The target, a Rieske 2Fe-2S domain-containing protein from a Gemmatimonadaceae bacterium: MTRAGNAYEVVARVNELATGTMQAVVLSTGEKVCLIRTAAGYCALADRCSHRDFPLSAGEVTSDGLIECSWHGAQFDPVTGVMLTGPGGDDVKTYDVRIEDNSIMIAPTSAPR

The starting binder, a nanobody: QVQLVESVGGLVQPGDSLRLSCAASGPTSRILVTAWFRQVPGKEREFVSHIYGNGKTKYADSVEGRFTISRDSAKRTVYLQMNTLAPEDTAAYYCAARLIGIINSQSPEDYYSWGQGTLVTVSS

Structure prediction before any mutation:
Amino acid sequence: MTRAGNAYEVVARVNELATGTMQAVVLSTGEKVCLIRTAAGYCALADRCSHRDFPLSAGEVTSDGLIECSWHGAQFDPVTGVMLTGPGGDDVKTYDVRIEDNSIMIAPTSAPR
Amino acid sequence: QVQLVESVGGLVQPGDSLRLSCAASGPTSRILVTAWFRQVPGKEREFVSHIYGNGKTKYADSVEGRFTISRDSAKRTVYLQMNTLAPEDTAAYYCAARLIGIINSQSPEDYYSWGQGTLVTVSS
């Protein structure tokens, strides 16, 4: 029985996400999250790259392991959510990711980074 | 491979300042972000601060306002200025660089470089 204090929830299986790809998931809180698999591991960012809620997951993981938004071409560090290049805008919120028994788990955030 | 060498730390009194440096060598154009972490024995490493090539910085809440990260690109060196040191800041400090990665790489070591660490002791 899962205890009520566990913040992590299963959002996908490891075999459902190929390296170099990303996938939109929706948490039980309704938060939209971009789940990313790079060669270095798994990361999760809020699934938007601007004030207009354009999904970051509709972009691509670059060959350098950055996330590029298809709406305005901004590039983000998937680990920290920091915007590295682009027309301007805020960094993207990050989420904690944990892998257990081939399950990818994300903790909903209640605080900034 | 990118290599990082931290300056010597030290033993200081509460309220003192200390500046650490992290000199990088090798293919430093591959560095995406340089960071400082610290570790108290028996605890996990914790983030202290980072700096990106575009000048963006971030600080852990526990050090913001007291610590400043900066970079001298000509010397390929990142600094951590630590002001108003307290006994709680006693730790081994590590410089780390996260590198831009090739998506087909099979080793996490292709993405990270760490210094060997330097001890900072703030006496009580």
């Amino acid at each position: 029985m899962t205890r009520a204090g566990n913040a992590y929830e299963v959002v996908a299986r490891v075999n459902e996400l190929a390296t170099g790809t990303m996938q939109a998931v929706v948490l039980s809180t309704g938060e939209k999250v971009c789940l990313i698999r790079t060669a270095a591991g798994y990361c999760a960012l809020a699934d938007r790259c601007s004030h207009r809620d354009f999904p970051l997951s509709a972009g691509e993981v670059t060959s350098d392991g950055l996330i590029e938004c298809s709406w305005h071409g901004a590039q983000f560090d998937p680990v920290t959510g920091v915007m590295l290049t682009g027309p301007g805008g805020d960094d993207v919120k990050t989420y904690d990711v944990r892998i257990e028994d081939n399950s990818i788990m994300i903790a909903p955030t209640s605080a900034p980074r | 491979q990118v290599q990082l060498v931290e300056s010597v730390g030290g033993l200081v009194q509460p309220g003192d300042s200390l500046r650490l440096s992290c000199a990088a060598s090798g293919p430093t154009s591959r560095i995406l972000v340089t960071a400082w972490f610290r570790q108290v024995p028996g605890k996990e490493r914790e983030f202290v601060s980072h700096i990106y090539g575009n000048g963006k910085t971030k600080y852990a809440d526990s050090v913001e306002g007291r610590f400043t990260i900066s970079r001298d690109s000509a010397k390929r060196t990142v600094y951590l200025q630590m002001n108003t040191l307290a006994p709680e800041d006693t730790a081994a400090y590590y410089c780390a660089a996260r590198l831009i990665g090739i998506i087909n790489s099979q080793s996490p070591e292709d993405y990270y470089s760490w210094g060997q660490g330097t001890l900072v002791t703030v006496s009580s």

The site was made mostly of target loops. One stretch, D77 to L84, mixed an acidic side chain and a threonine with hydrophobic residues, and it faced the binder's CDR2 and R98 of CDR3. The rest of CDR3 reached the target's S63, D64, A39 and A40, while CDR1 touched target L66 and L84. Residues are numbered sequentially along each chain, with no antibody numbering scheme.

All structures and outcomes here were computed, not measured, with each design judged at its predicted interface. Every trial edited the best design so far, called the template, and was compared with it.

Trial 1 was R98Y. The binder's R98 formed a salt bridge with target D77 and lay against target V79. With tyrosine there, predicted affinity fell sharply, and the edit was dropped. The variant could not be placed on the target with confidence. Tyrosine has no positive charge to offer an aspartate, so the missing salt bridge was the likely cause.

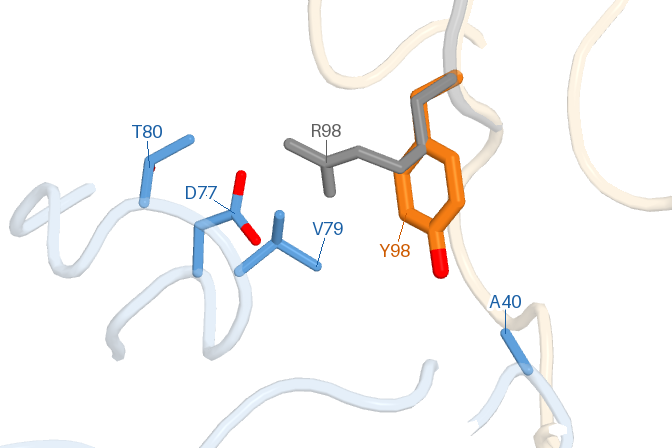
R98Y near target D77 and V79, with the old side chain in gray, the new one in orange and target residues in blue. These views use one predicted model apiece and draw its polar contacts as dashes; the discussion ignores those that don't recur across predictions.

Trial 2 was N54T+I103R+Y111P. In CDR2, N54 hydrogen-bonded to the backbone of target L84. In CDR3, I103 touched target G20 and S63 and made a backbone hydrogen bond with the latter, while Y111 rested on target A39 and A40. The change seemed to hurt modelled binding and was not kept. No reliable pose emerged, and with three contact points altered together, none could be singled out.

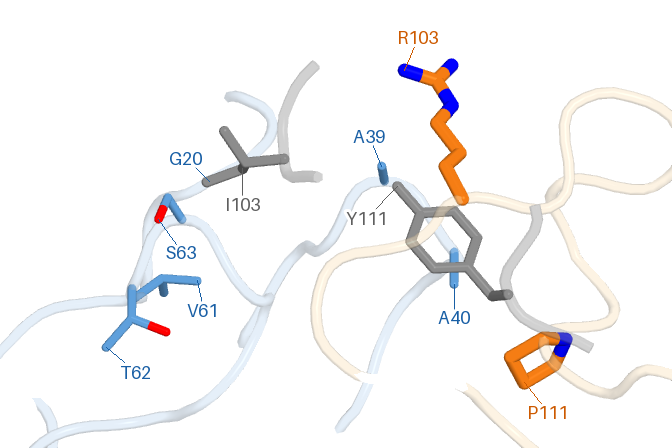
I103R and Y111P overlaid on the template's pose, with target G20, A39, A40 and S63.

Trial 3 was I100P, at a CDR3 residue that leaned on target D64. If this edit were made, the prediction ran, binding would probably be compromised, so the template stood. The variant's placement was uncertain. Proline restricts the backbone, and it may have disturbed the neighboring G101, whose backbone hydrogen-bonded to that of target D64.

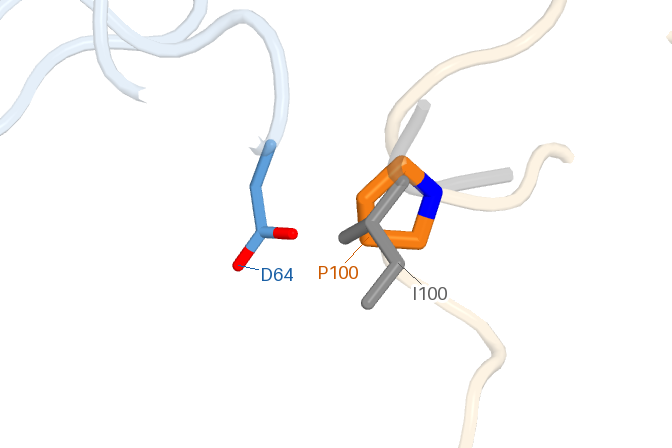
I100P beside target D64.

Trial 4 was Y111S, replacing the CDR3 ring that lay on target A39 and A40. The edit likely favored complex formation in the model, and the variant became the template. Serine made no lasting contact, but the binder shifted. Its framework F47 met target P112, its K58 formed a salt bridge with target D91, and its I103 reached target P78, while its L32 left target L84. The bulky tyrosine may have been holding the binder out of a better position.

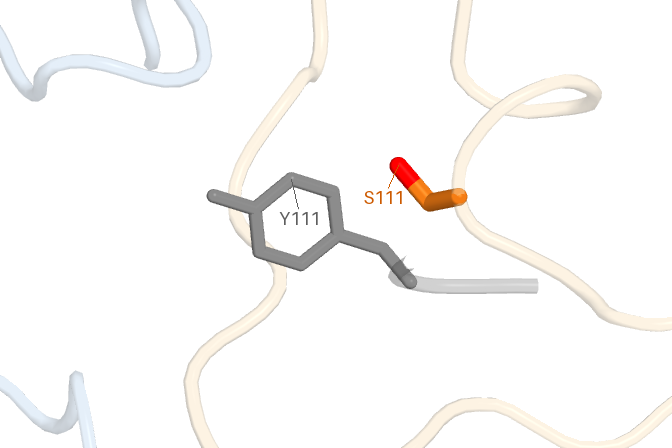
Y111S, with the old binder overlaid on the new pose and no target residue near enough to draw.

Trial 5 was K56R. This CDR2 lysine touched target V82, hydrogen-bonded to the backbone of target M83 and formed a salt bridge with target D91. The computed verdict was inconsequential, and lysine stayed. Arginine kept only the bond to M83. The contacts did not explain why losing the others cost so little.

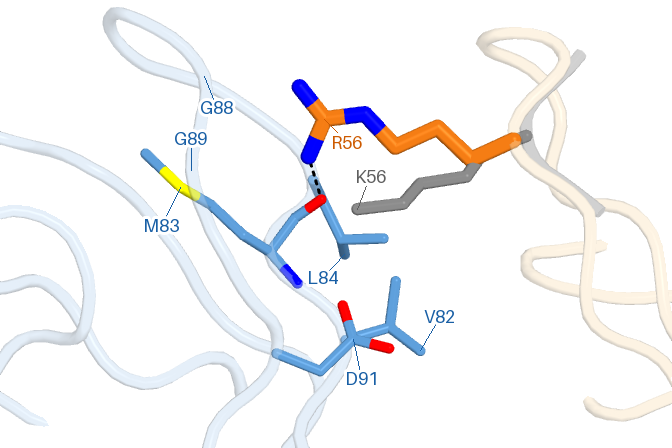
K56R among target V82, M83, L84 and D91.

Trial 6 was I100L, again at the residue against target D64. With leucine, affinity was expected to hold roughly steady, and the template was unchanged. Leucine kept that contact and also reached target L66, a suitable hydrophobic partner. Elsewhere, binder H50 lost target T80 and binder K58 lost its salt bridge, which perhaps cancelled the gain.

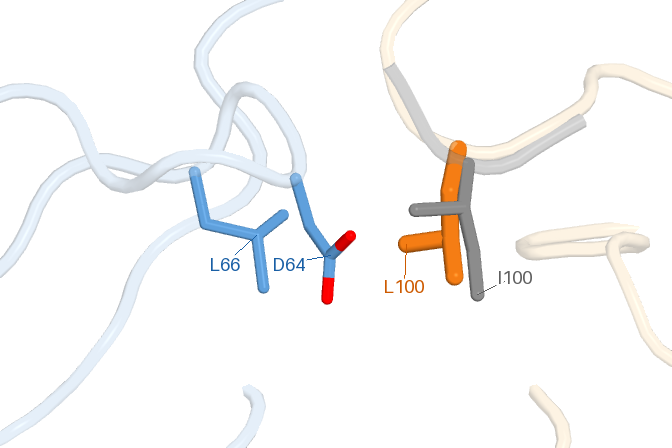
I100L with target D64 and L66.

Trial 7 was I100L+I102F+I103P, all in CDR3. I100 touched target D64, I102 only grazed target V79, and I103 lay on target T38, C43, G65 and P78. The combination seemed to help predicted binding and became the template. L100 again reached target L66, F102 covered target T38 and G65, and P103 sat on target C43, P78 and V79. Binder R30 gained a salt bridge with target D64 and binder N104 a hydrogen bond to the backbone of target A40, though K58 lost its salt bridge. A larger ring and a stiffer loop plausibly suited this largely uncharged surface. Leucine alone had been neutral, but the edits' shares in the gain could not be separated.

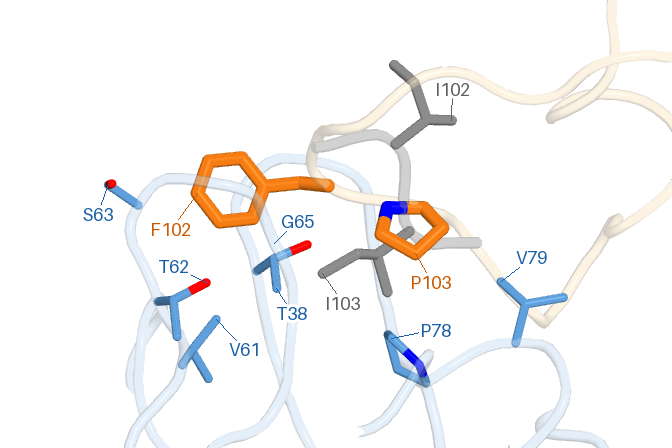
I102F and I103P with target T38, G65, P78 and V79.

Trial 8 was P103R+N104P+Q106G. P103 rested on target C43, P78 and V79, and N104 bonded to the backbone of target A40. Q106, also in CDR3, bonded to the backbone of target Y42 and touched both it and target V97. Modelled binding was probably compromised, and the edits were discarded. In a shifted pose, R103 barely reached the target, P104 took over target C43 and P78, and G106 kept only a backbone bond to Y42. Binder F102 lost target T38, and binder S105 lost its own bond to Y42. The loop appeared to fit less well, though no single edit could be blamed.

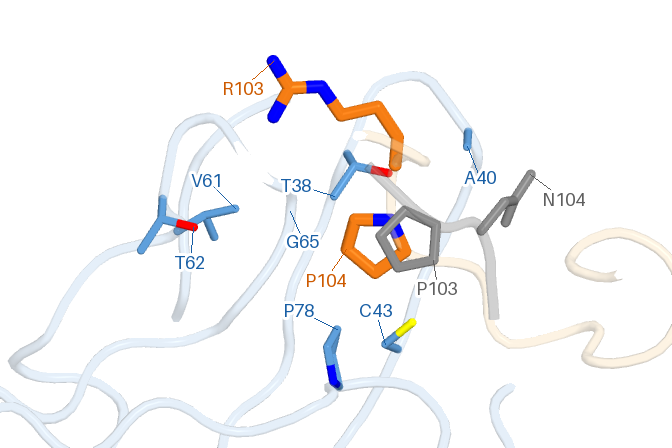
P103R and N104P near target T38, A40, C43 and P78, with the old binder overlaid on the new pose.

Trial 9 was L32P+Y52T+K56R. L32 of CDR1 touched target L66 and D77. Y52 of CDR2 hydrogen-bonded to target D77 and T80 and lay against target D77, V82 and L84, while K56 engaged target V82, M83 and D91. The set strongly disfavored complex formation in the prediction and was rejected. No dependable pose was found. Since K56R had been tolerated on an earlier template, suspicion fell on the lost tyrosine, the new proline or both.

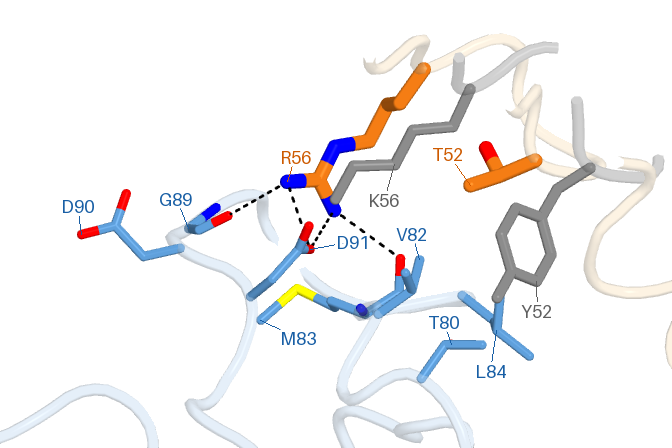
Y52T and K56R with target T80, V82, M83, L84 and D91.

Trial 10 was Y52N+G101S+Q106V. Y52 held the target's D77 to L84 stretch, G101 made its backbone bond with target D64, and Q106 engaged target Y42 and V97. The computed verdict was highly detrimental, so the template remained. The binder again had no trustworthy placement. Asparagine can form hydrogen bonds but lacks tyrosine's reach and ring, although either of the other edits could also have contributed.

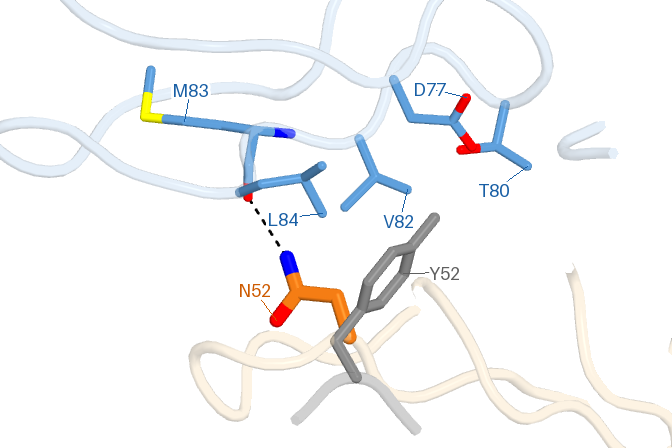
Y52N with target D77, T80, V82 and L84.

Trial 11 was Q106Y, replacing the glutamine that bonded to the backbone of target Y42 and touched target V97. With tyrosine, predicted affinity rose, and the edit was carried forward. The pose shifted, and Y106 hydrogen-bonded to target T38 while lying across target A40, G41, Y42, C43, P78 and V79. Binder P103 moved from target P78 to A40, binder R30 lost its salt bridge, and binder L32 left target L66. A broad ring with a polar tip seemed well matched to a mostly nonpolar patch edged by a threonine.

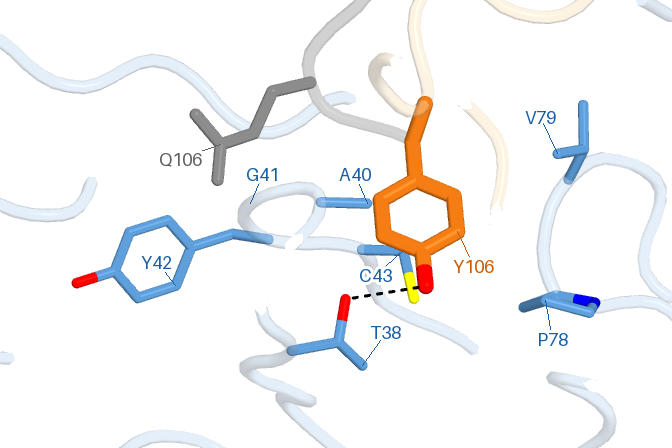
Q106Y with target T38, A40 to C43, P78 and V79, and the old binder overlaid on the new pose.

Trial 12 was T57I+N104P+S107G. Neither T57 in CDR2 nor S107 in CDR3 made a steady contact, and N104 only brushed target A40. The change seemed to hurt in the model and was set aside. I57 and G107 stayed clear of the target. P104 touched target T38, V61, G65 and P78 and made a backbone bond with target A39, but binder F102 lost T38 and G65, and binder H50 lost target T80. The proline's new contacts may have come at the phenylalanine's expense.

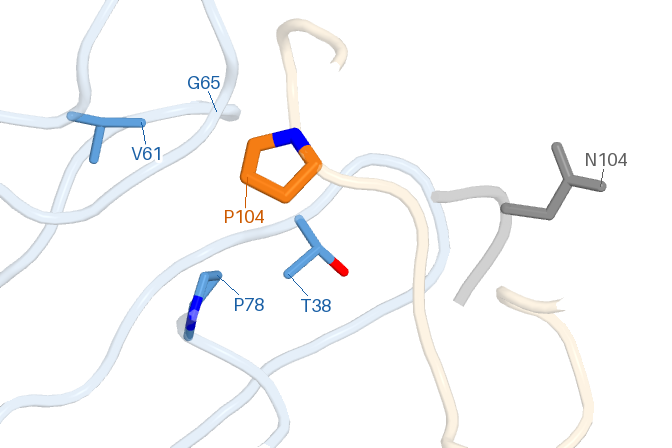
N104P with target T38, V61, G65 and P78, and the old binder overlaid on the new pose.

Trial 13 was R30S+N104P+S107G. R30 of CDR1 no longer had a steady partner, nor did S107, and N104 grazed target A40. Were these edits made, predicted binding would probably be severely compromised, and they were not kept. P104 touched only target G65, and the other two positions touched nothing. Binder F102 lost target T38, while binder Y106 lost its hydrogen bond to T38 and its contact with target A40, suggesting that the loop had been unseated.

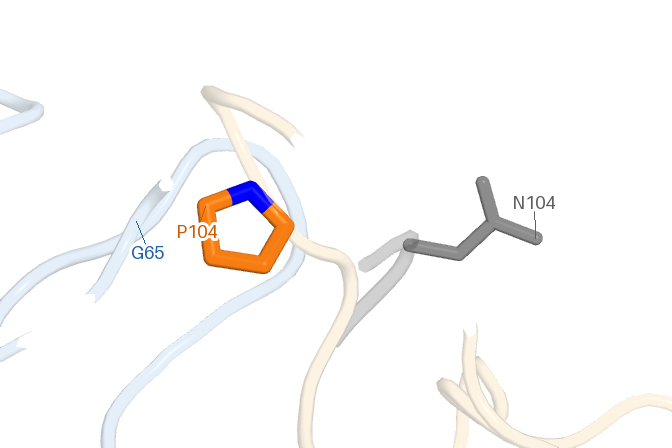
N104P beside target G65, with the old binder overlaid on the new pose.

Trial 14 was S107G alone, at a position with no steady target contact. It strongly disfavored the modelled complex, and serine was retained. Glycine made no contact either, yet binder Y106 again lost target T38 and A40, and binder P103 lost A40 too. R30 regained its salt bridge with target D64, which did not make up the loss. Glycine probably loosened the backbone next to Y106. It may also have contributed in the previous two trials, although the milder loss in trial 12 suggested that its cost depended on the accompanying edits.

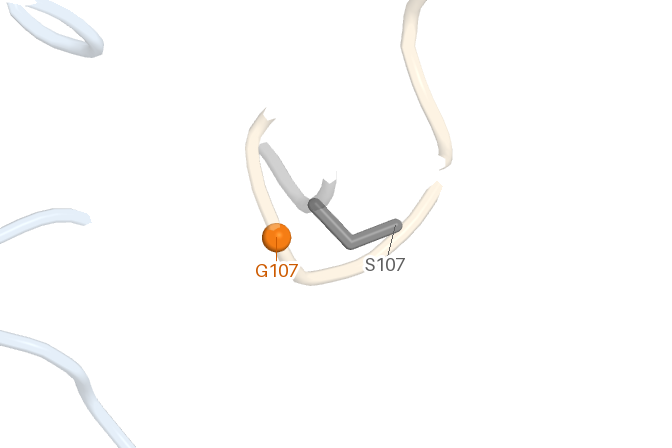
S107G, with no target residue near enough to draw.

Trial 15 was Y52S, at the tyrosine that bonded to target D77 and T80 and covered target V82 and L84. The computed verdict was detrimental, and the template stood. Serine barely reached V82, and the pose shifted. Some contacts appeared, including binder V33 on target V82, but binder H50 lost target T80, G101 lost its bond to target D64, and F102 lost target T38. A hydroxyl on so short a side chain apparently could not stand in for tyrosine's.

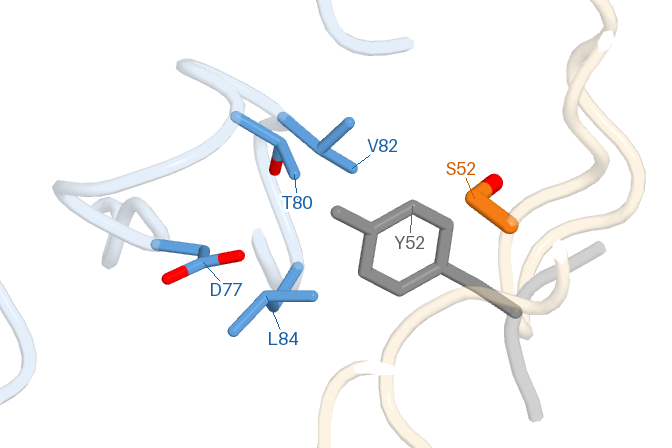
Y52S with target D77, T80, V82 and L84.

Trial 16 was V33A+Y52G+Y106D. V33 of CDR1 only skimmed target D77, Y52 held the stretch from target D77 to L84, and Y106 bonded to target T38 and covered the patch around target C43 and P78. With these edits, expected affinity fell steeply, and they were dropped. No pose could be trusted. Removing both rings and offering a charge to a mostly nonpolar patch could account for this, though the effects were not separable.

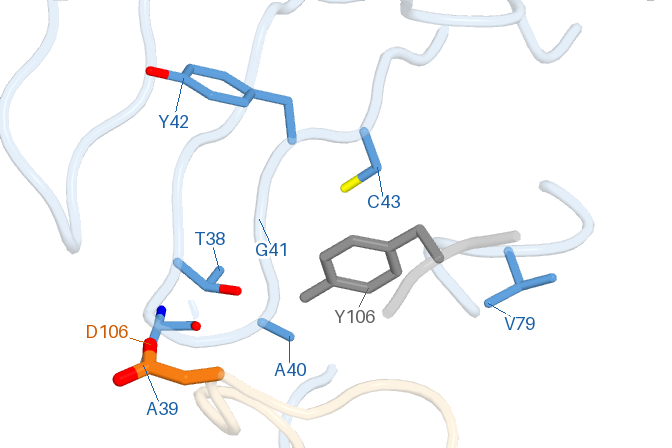
Y106D overlaid on the template's pose, with target T38 to C43 and V79.

Trial 17 was P103F, at the CDR3 proline that now rested on target A40. The change seemed to hurt predicted binding greatly, so proline stayed. F103 lay on target T38, C43, P78 and V79, all partners of binder Y106 in the template. Y106 lost its bond to T38 and picked up target I99, while binder F102 lost target V61 and G65. The new ring probably competed with its aromatic neighbors, gaining contacts by displacing them.

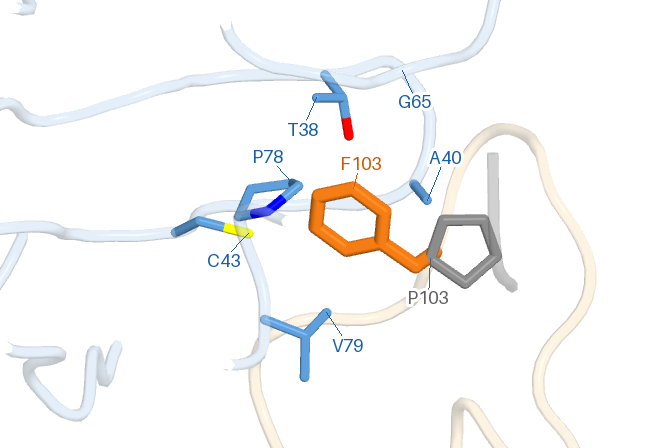
P103F with target T38, A40, C43, P78 and V79.

Trial 18 was T57I+F102Q+Y106P. T57 had no steady contact, F102 covered target T38, V61 and G65, and Y106 spanned the patch from target T38 to V79. Binding would probably be compromised, according to the model, and the template was kept. I57 and Q102 held no contact, and P106 only grazed target Y42. Binder H50 also lost target T80, and binder P108 lost target R113. The loss of the two CDR3 rings was the likeliest reason, but neither removal was tested alone.

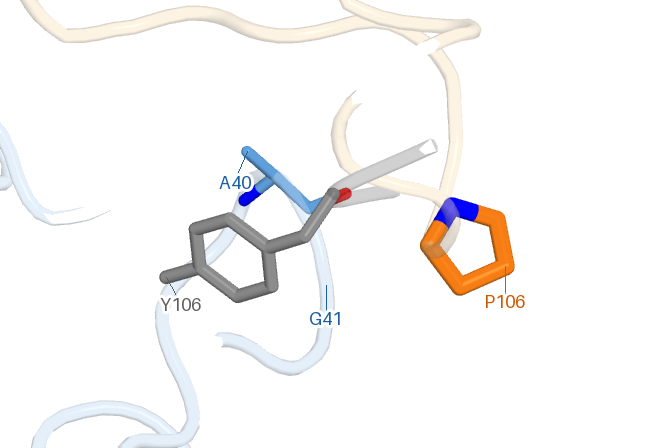
Y106P near target A40 and G41, with the old binder overlaid on the new pose.

Trial 19 was Y52M, replacing the tyrosine that hydrogen-bonded to target D77 and T80 and lay on target V82 and L84. The edit was predicted to disfavor complex formation strongly and was rejected. The variant had no convincing pose. Methionine offers hydrophobic bulk but no hydroxyl, whereas serine had offered a hydroxyl without bulk. Together they suggested that this position needed both.

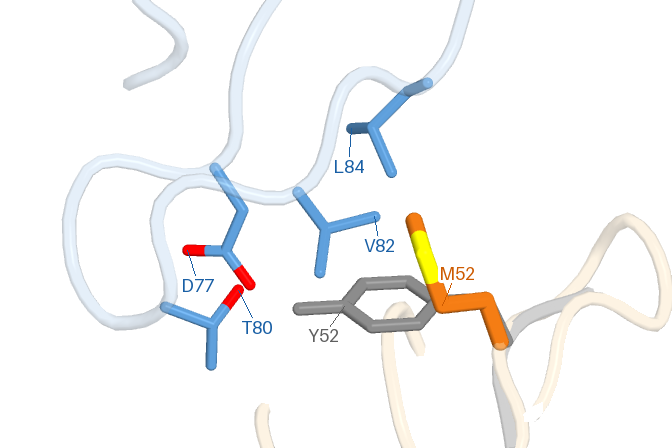
Y52M overlaid on the template's pose, with target D77, T80, V82 and L84.

The best design overall came from trial 11 and carried I100L+I102F+I103P+Q106Y+Y111S. It had a confidently modelled interface and was predicted to bind far better than the starting nanobody.

Its sequence: QVQLVESVGGLVQPGDSLRLSCAASGPTSRILVTAWFRQVPGKEREFVSHIYGNGKTKYADSVEGRFTISRDSAKRTVYLQMNTLAPEDTAAYYCAARLLGFPNSYSPEDSYSWGQGTLVTVSS

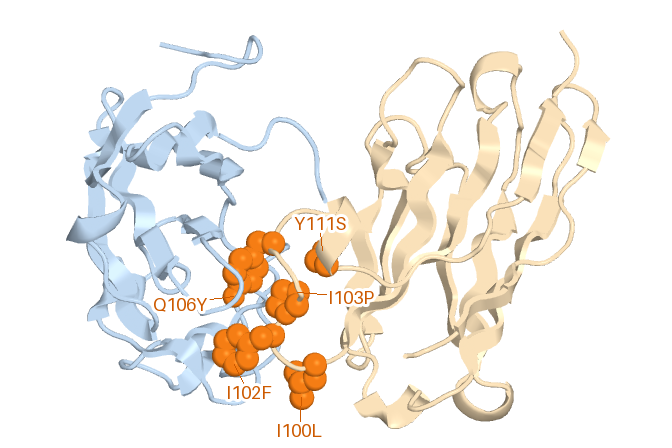
The whole final complex, with the target in pale blue, the binder in pale orange and side chains that differ from the start as orange spheres.

The predictions favored a binder that held two neighboring parts of this target. At the D77 to L84 stretch, they favored arginine at binder position 98 to pair with target D77, and tyrosine at 52 to supply both hydrogen bonds and a ring against target V82 and L84. Binder N54 and K56 added bonds to the target's backbone, with arginine tolerated at 56. On the adjoining surface, they favored tyrosine at 106 over target A40 to C43, P78 and V79, with a hydrogen bond to target T38. Beside it, the best design placed a compact proline at 103, phenylalanine at 102 on target T38, V61 and G65, leucine at 100 on target L66, and G101 against the backbone of target D64. Its framework F37 and F47 met the target's tail at P112 and R113.

Positions with no steady contact also mattered, as the predictions preferred serine to tyrosine at 111 and serine to glycine at 107. They argued against replacing Y52 or R98, against proline at 100, and against a large ring at 103 that would crowd its neighbors. Proline at 104 appeared only in combinations that fared worse. Added contacts were no guarantee of better predicted binding, especially when F102 or Y106 gave up its place to make room for them.